Side-chain changes in a minibinder against Fluffing protein

The binder covers a patch of beta strands and adjoining loops on Fluffing protein, from Enterobacteriaceae. All structures here are computed rather than measured, as is each verdict on whether a change strengthens, weakens or maintains binding.

The target sequence is: MGSDAKNLMSDGNVQIVKTGEVIGATQLTEGELIVEAGARAENTVVTGAGWLKVATGGIAKCTQYGNNGTLSVSDGAIATDIVQSEGGAISLSTLATVNGRHPEGEFSVDQGYACGLLLENGGNLRVLEGHRAEKNYSRSRGWPVGQWDNLSGRGR

The starting binder, 64 residues long, is: MKKAIAEFYDIKTDKRKVLTVPFFPSDEDSDGVNSSLLISRYREELLDAGIDVDNVYIELEYED

The two are predicted to dock like this:
Amino acid sequence: MGSDAKNLMSDGNVQIVKTGEVIGATQLTEGELIVEAGARAENTVVTGAGWLKVATGGIAKCTQYGNNGTLSVSDGAIATDIVQSEGGAISLSTLATVNGRHPEGEFSVDQGYACGLLLENGGNLRVLEGHRAEKNYSRSRGWPVGQWDNLSGRGR
Amino acid sequence: MKKAIAEFYDIKTDKRKVLTVPFFPSDEDSDGVNSSLLISRYREELLDAGIDVDNVYIELEYED
């Protein structure tokens, strides 16, 4: 877990970044990277069956997610300078704080205002009471077969 | 009564559909409108309006 070491996550395991810790340069292709309150993940690349989860009070910087990679940003979590490429999925509510870009342009969620998100591959936005969403694009084509297996193969 | 105004916009055809939707949280910790559930719940209305529900822009604000 050194601050300059690459971290390759390709075997389905779960890694937790705890309060006060910083992880960098993770290549997340299968498994879960969980960023707890007071922790930070920098320069994470999420693809395949990888899932970066930023918990309340956690921070992600410069995350790239695409090719089925999933980014979840909890209420009260922060994800800045993120880059969504084709097939990346983001899940959040209007209580998250994010900014980034995707192939169609820039997007942000800040102080209850969600603008410009690309919601594909199971990506989802919850707009809380009194909050506002504009110019968010929902696209379901290009959904990979593996994603529906995740939904259909779970025990509920 | 809590309601939201959702506007769906199909960029390919310039068709729009505006719905006044009841405020139904999709899970136990949120009072918000869930974008995925909104599309699925009103799928028939959107299709009847000619909206491509697989490629749609969504605008949302609450009525007060």
């Amino acid at each position: 877990m050194g601050s300059d070491a690459k971290n390759l996550m390709s075997d389905g395991n779960v890694q937790i970044v705890k309060t006060g810790e910083v992880i960098g340069a993770t290549q997340l292709t299968e498994g879960e990277l969980i960023v707890e309150a007071g922790a930070r993940a920098e320069n994470t690349v999420v693809t395949g069956a990888g899932w970066l989860k930023v918990a309340t009070g956690g921070i992600a910087k410069c995350t790239q997610y695409g090719n089925n990679g999933t980014l979840s940003v909890s209420d009260g979590a922060i994800a800045t300078d993120i880059v969504q490429s084709e097939g990346g999925a983001i899940s959040l509510s209007t209580l998250a704080t994010v900014n980034g870009r995707h192939p169609e342009g820039e997007f942000s969620v800040d102080q209850g205002y969600a603008c410009g998100l690309l919601l594909e591959n199971g990506g989802n936005l919850r707009v809380l009471e009194g909050h506002r969403a504009e110019k968010n694009y929902s696209r379901s084509r290009g959904w990979p077969v593996g994603q529906w297996d995740n939904l259909s193969g779970r025990g509920r | 009564m809590k309601k939201a105004i959702a506007e769906f916009y199909d960029i390919k055809t310039d068709k729009r559909k505006v719905l006044t939707v009841p405020f139904f949280p999709s899970d136990e910790d949120s009072d918000g409108v869930n974008s995925s559930l909104l599309i699925s719940r009103y799928r028939e209305e959107l299709l009847d309006a000619g909206i491509d529900v697989d490629n749609v822009y969504i605008e949302l604000e609450y009525e007060d």

Each candidate is made from the working design, the best so far, and compared with it.

What happens when E59D and Y62F are made together in the binder's fourth strand? This candidate is expected to be a much stronger binder. The shorter D59 keeps the packing against target E134 and the hydrogen bond to the target K135 backbone, but no longer holds its negative charge close to E134, which may ease repulsion. F62 still lies against target V127 through G130, without tyrosine's hydrogen bond to the V127 backbone. Binder D29 also loses its salt bridge to target R126. This comparison cannot divide the credit, and both changes enter the working design.

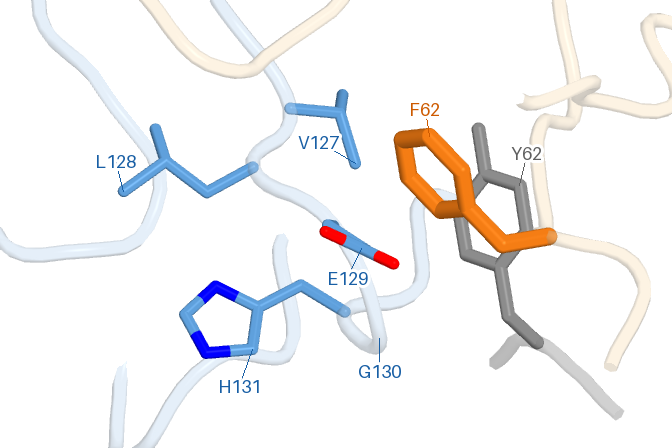
Y62F is shown with the old side chain in gray, the new one in orange and target V127 through H131 in blue. Each close-up shows one of several predicted models, with close polar atoms joined by dashes; the description keeps to bonds found in a majority of the models.

How does Y9L, in the binder's first strand, fare? It is expected to reduce affinity sharply and is dropped. The tyrosine only grazes target K135, and leucine makes no lasting target contact. So small a loss does not explain the result, though the ring may help support the binder's own fold.

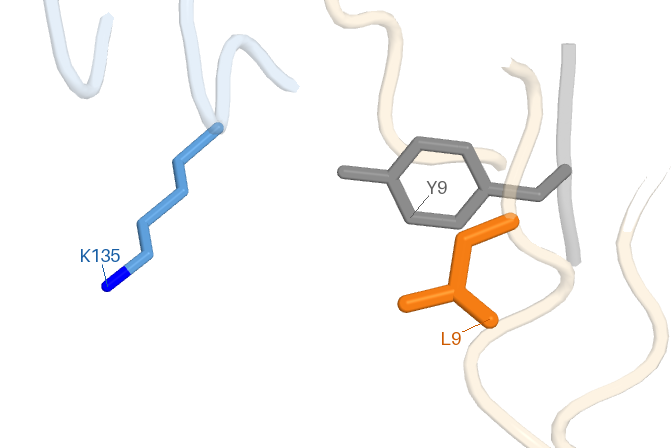
Y9L is shown beside target K135.

What does F62Y, returning the fourth strand's tyrosine, do? Affinity is expected to stay about the same, and F62 remains. Tyrosine packs on the same target residues and regains its hydrogen bond to the target V127 backbone, while binder F23 loses contact with target E129. Since this candidate differs from the start only by E59D, that change appears to account for the earlier gain.

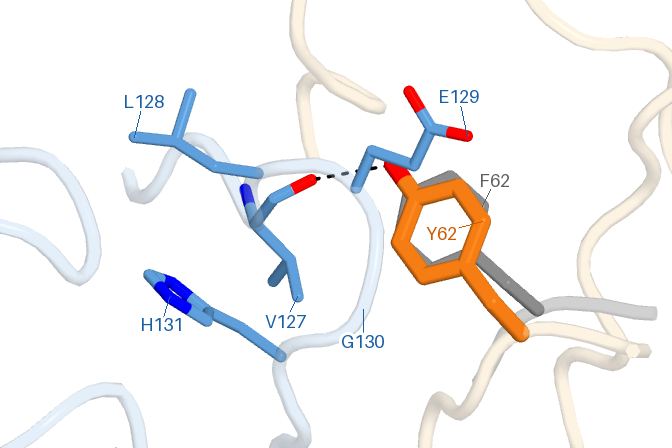
F62Y is shown against target V127 through H131.

What follows from Y9R in the first strand? A much weaker binder is expected, so Y9 stays. Arginine gives up the light touch on target K135 and finds no steady partner. Elsewhere, binder I11 gains packing on target Y137, and binder D54 loses a hydrogen bond to target S140. With leucine also faring poorly, an indirect, structural role for the aromatic ring is plausible.

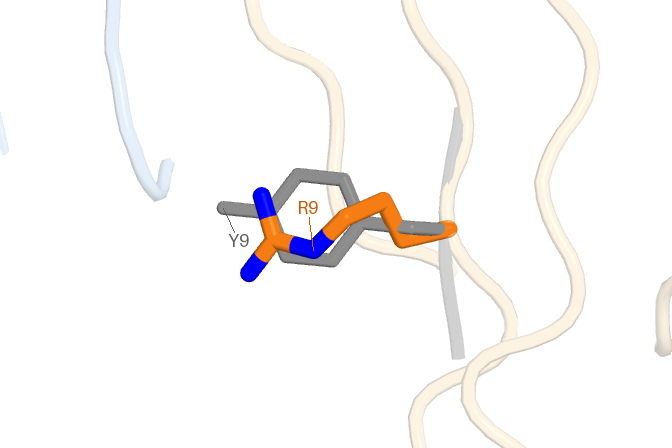
Y9R is shown with the old binder laid onto the new pose and no target residue near enough to draw.

How does the design respond to D54L, in the loop before the fourth strand? The change is expected to reduce affinity greatly and is set aside. Binder D54 hydrogen-bonds to target S140 through both backbone and side chain, whereas the leucine candidate cannot be placed reliably on the target. Leucine's side chain cannot hydrogen-bond, which may loosen this end of the interface.

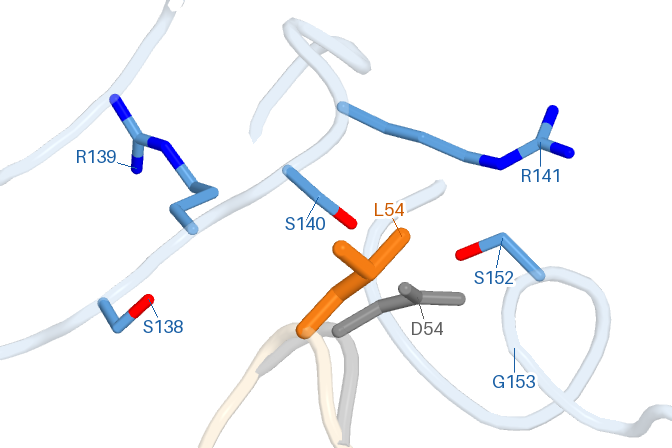
D54L is laid onto the earlier design's pose, near target S138, R139 and S140.

What is the effect of I58S, midway along the fourth strand? The candidate is expected to be a far weaker binder and is not kept. Binder I58 pairs its backbone with target N136, but with serine no dependable complex emerges. Serine has the same backbone groups, so the likely loss is the branched, nonpolar side chain that helps hold a strand in shape.

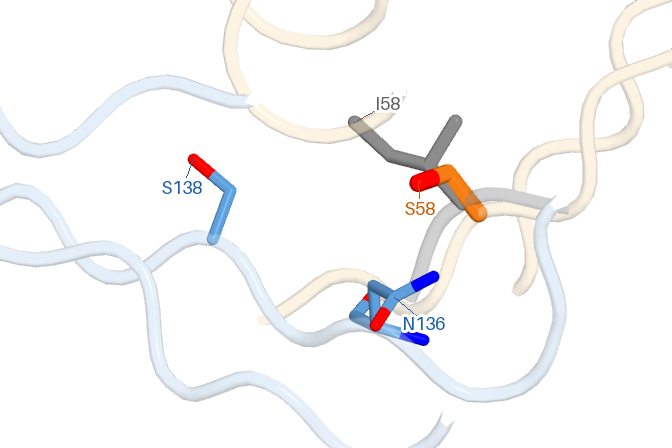
I58S is overlaid on the earlier design's pose, beside target N136 and S138.

What comes of combining I39S in the binder's helix with N55W in its fourth strand? Together they are expected to reduce affinity substantially, and neither is retained. Binder I39 brushes target S138, and serine brushes both S138 and S140. Tryptophan keeps N55's packing on target Y137 and adds R139. However, binder S35 loses its side-chain hydrogen bond to the target L125 backbone, and binder S36 loses its hydrogen bonds to target N124. The helix may be less well seated, though neither change can be singled out.

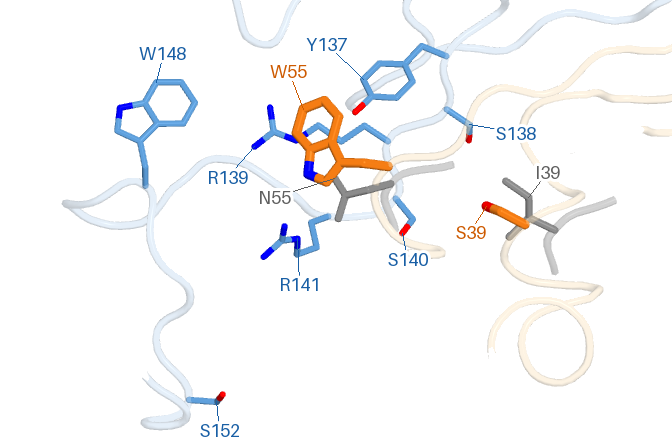
N55W and I39S are shown with target residues including Y137, S138, R139 and S140.

How does F62N in the fourth strand compare? It is expected to give a much weaker binder, so phenylalanine stays. The ring rests on target V127 through G130, while the asparagine candidate has no trustworthy bound arrangement. Because phenylalanine and tyrosine perform alike, this patch seems to favor a broad ring over a small polar group.

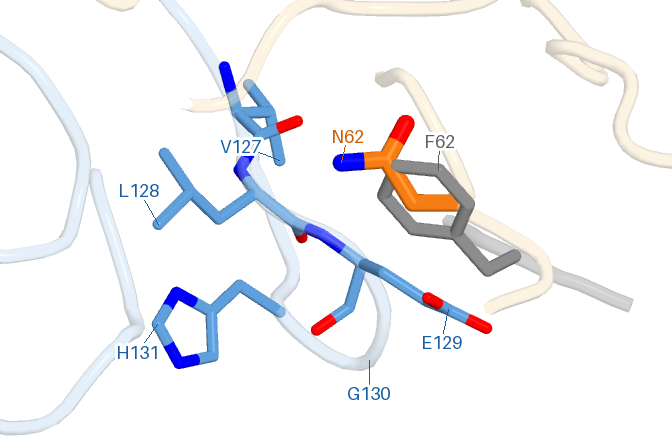
F62N is placed on the earlier design's pose, against target V127 through H131.

What if G32M in the third strand accompanies N55V in the fourth? The pair is expected to reduce affinity markedly and is discarded. Binder G32 skims target R126 through E129 and binder N55 packs on target Y137, but the new contacts cannot be modelled with confidence. Methionine might crowd a space that suits glycine, or valine might suit Y137 poorly. Their effects cannot be separated.

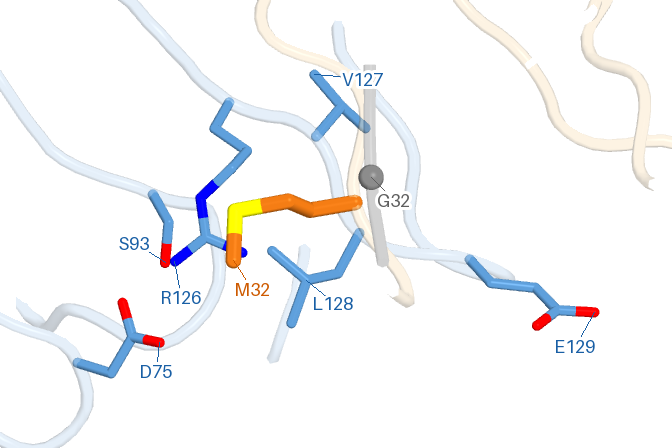
G32M is laid onto the earlier design's pose, with target residues including R126 through E129.

Where do K12D in a binder loop and S35D in the helix lead? This candidate is expected to be a far weaker binder, and the working design stands. Binder K12 has no stable target contact, whereas binder S35 hydrogen-bonds to target N124 and the L125 backbone. The candidate's position on the target is uncertain. A charge near nonpolar target L119 and L125 could be costly, but the charge reversal at position 12 may also matter.

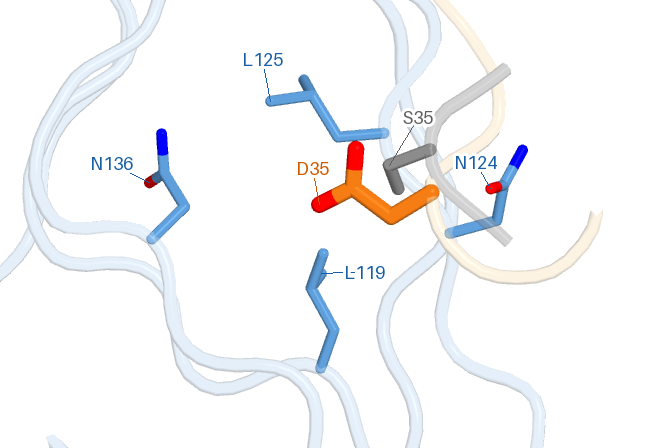
S35D is overlaid on the earlier design's pose, among target L119, N124, L125 and N136.

What does L60A do in the fourth strand? It is expected to reduce affinity steeply, so leucine is retained. Alanine preserves the backbone hydrogen bond with target A133 but loses the packing on target V127, and the binder shifts. Backbone pairing apparently needs support here from a nonpolar side chain long enough to reach V127.

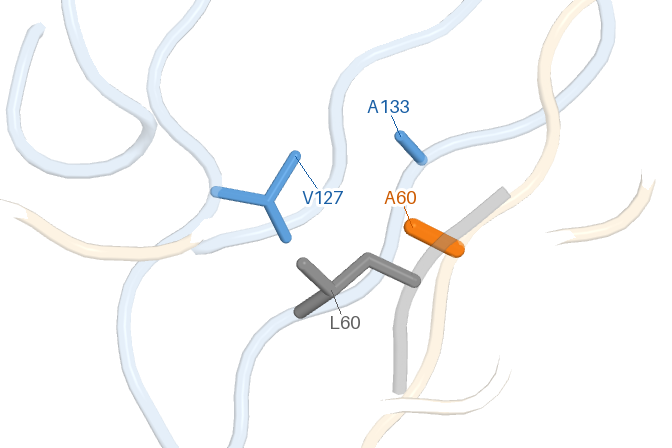
L60A is shown with target V127 and A133.

How does S35I, at the start of the helix, turn out? It is expected to enhance affinity and joins the working design. Serine's side-chain hydrogen bonds to target N124 and the L125 backbone disappear, while the backbone pairing with L125 survives. Isoleucine now packs against target L119, L125 and V127. Covering this hydrophobic patch probably outweighs the lost polar bonds, a reading consistent with the poor showing of the candidate carrying aspartate here.

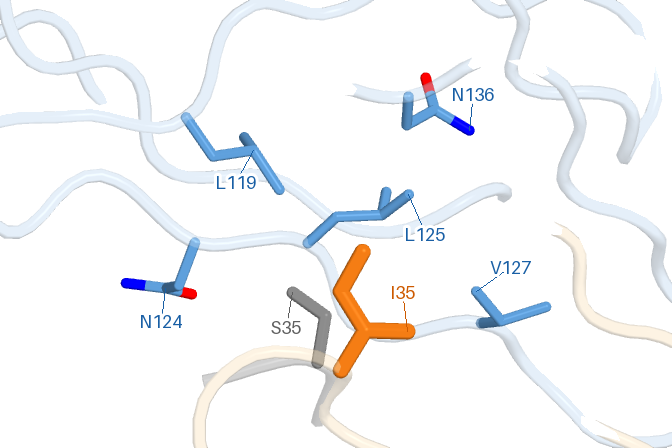
S35I is shown among target L119, N124, L125, V127 and N136.

What results from L60I in the fourth strand? The candidate is expected to be about as strong a binder, and L60 stays. Isoleucine keeps the packing on target V127 and the backbone bond with target A133, and also packs on A133. Binder F62 gains contact with target H131, while binder N55 loses its packing on target Y137. Unlike alanine, either larger side chain seems to fill this space adequately.

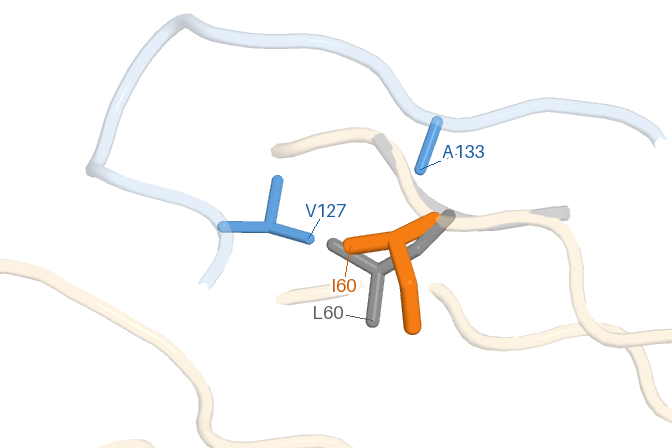
L60I is shown beside target V127 and A133.

How do L47E in the helix and F62Y in the fourth strand perform together? They are expected to leave affinity essentially unchanged and are not carried forward. Neither leucine nor glutamate at binder position 47 engages the target consistently. Tyrosine keeps the ring's packing and again adds a hydrogen bond to the target V127 backbone without evident benefit, perhaps because that bond merely replaces one to water.

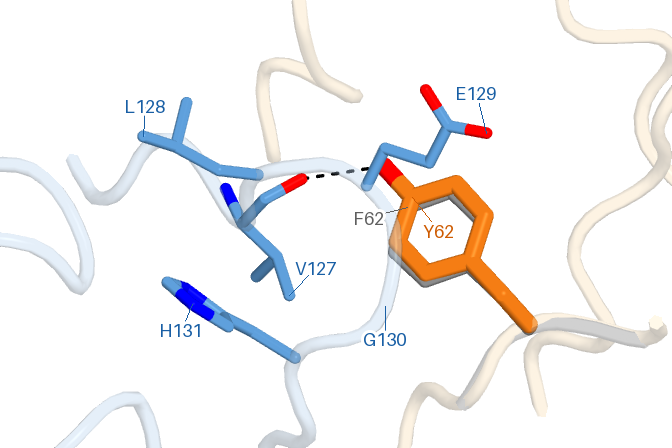
F62Y is shown next to target V127 through H131.

What about pairing L60I with F62Y in the same strand? Similar affinity is expected, so the working design is left alone. Earlier contacts at both positions persist, with I60 adding packing on target A133 and Y62 bonding to the target V127 backbone. Binder N34 gains contact with target R126, and binder N55 no longer rests on target Y137. Changes that are neutral separately remain so together.

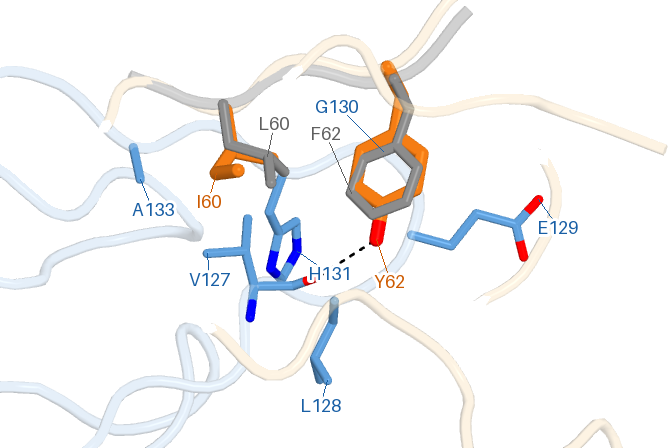
F62Y and L60I are shown with target V127 through H131 and A133.

What happens with I58R in the fourth strand? It is expected to reduce affinity severely and is rejected. Where isoleucine pairs its backbone with target N136, arginine yields no convincing model of the complex. A long, charged side chain may fit poorly near nonpolar target L119 or unsettle the binder's strand.

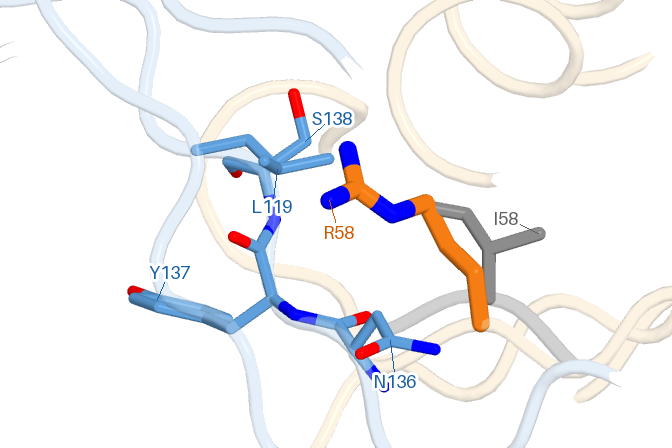
I58R is placed on the earlier design's pose, near target L119, N136, Y137 and S138.

How does I58N fare at that same position? A far weaker binder is expected, and I58 remains. The binder cannot be positioned reliably, leaving the pairing with target N136 unconfirmed. Asparagine is near isoleucine in size, so, taken with serine and arginine, it suggests that hydrophobic character matters more than bulk alone.

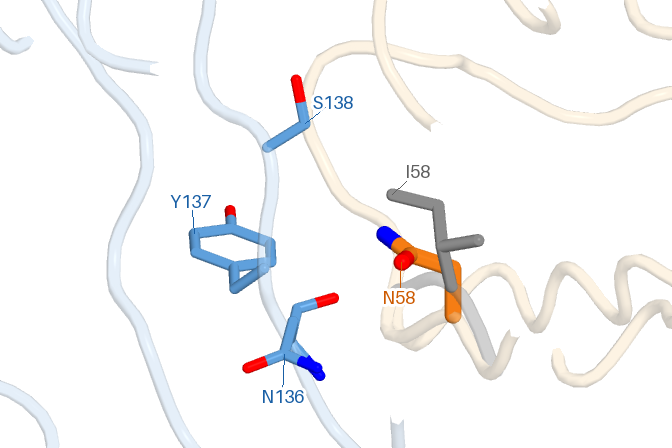
I58N is laid onto the earlier design's pose, beside target N136, Y137 and S138.

What do V56L and L60A do together in the fourth strand? They are expected to reduce affinity greatly, and neither is adopted. Binder V56 pairs with the target S138 backbone, while binder L60 pairs with target A133 and packs on V127. No credible bound structure emerges after the changes. L60A alone was damaging in an earlier working design and could suffice here, leaving the effect of V56L unknown.

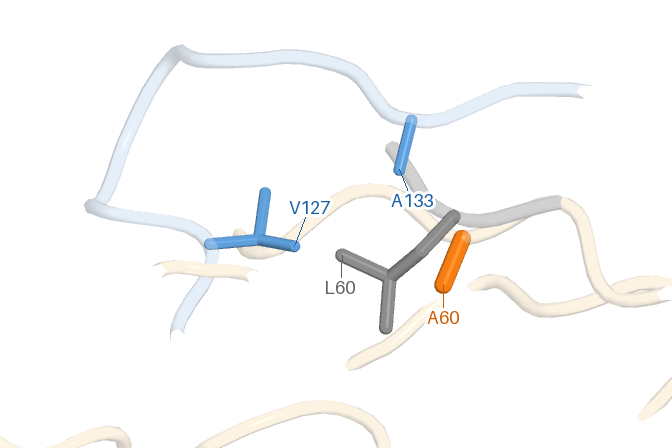
L60A is overlaid on the earlier design's pose, with target V127 and A133.

The best design overall carries E59D, Y62F and S35I. Its interface is modelled with confidence, and it is expected to be a much stronger binder than the start.

Its sequence is: MKKAIAEFYDIKTDKRKVLTVPFFPSDEDSDGVNISLLISRYREELLDAGIDVDNVYIDLEFED

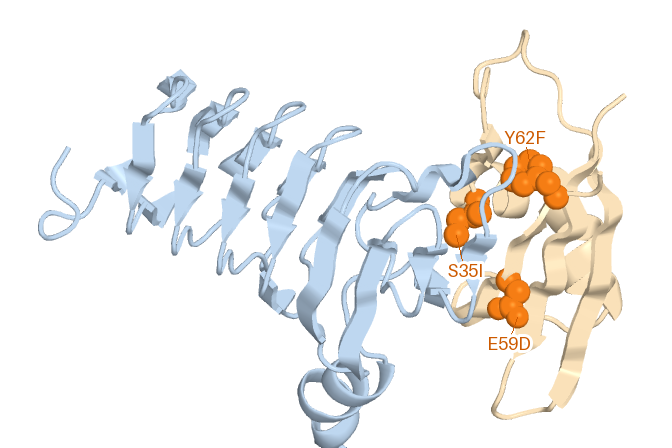
The whole final complex is shown with the target in pale blue, the binder in pale orange and side chains that differ from the start as orange spheres.

The predictions favor a binder that pairs its backbone with this target along two stretches. Binder D31, V33 and I35 meet target E129, V127 and L125, while binder D54, V56, I58 and L60 meet target S140, S138, N136 and A133. Around this framework, binder N55 and Y57 pack on target Y137, and binder K2 and D31 form salt bridges with target E129 and R126, respectively.

Among the binder's side chains, the predictions favor isoleucine at 35 to cover the hydrophobic patch, leucine or isoleucine at 60 to reach target V127, and phenylalanine or tyrosine at 62. They prefer the shorter aspartate to glutamate at 59, beside target E134, and they favor keeping the hydrogen-bonding D54, the nonpolar I58 and the aromatic Y9, although Y9 hardly meets the target. They argue against polar or charged residues at 58, leucine at 54, and side chains too small to maintain the packing at 60 and 62.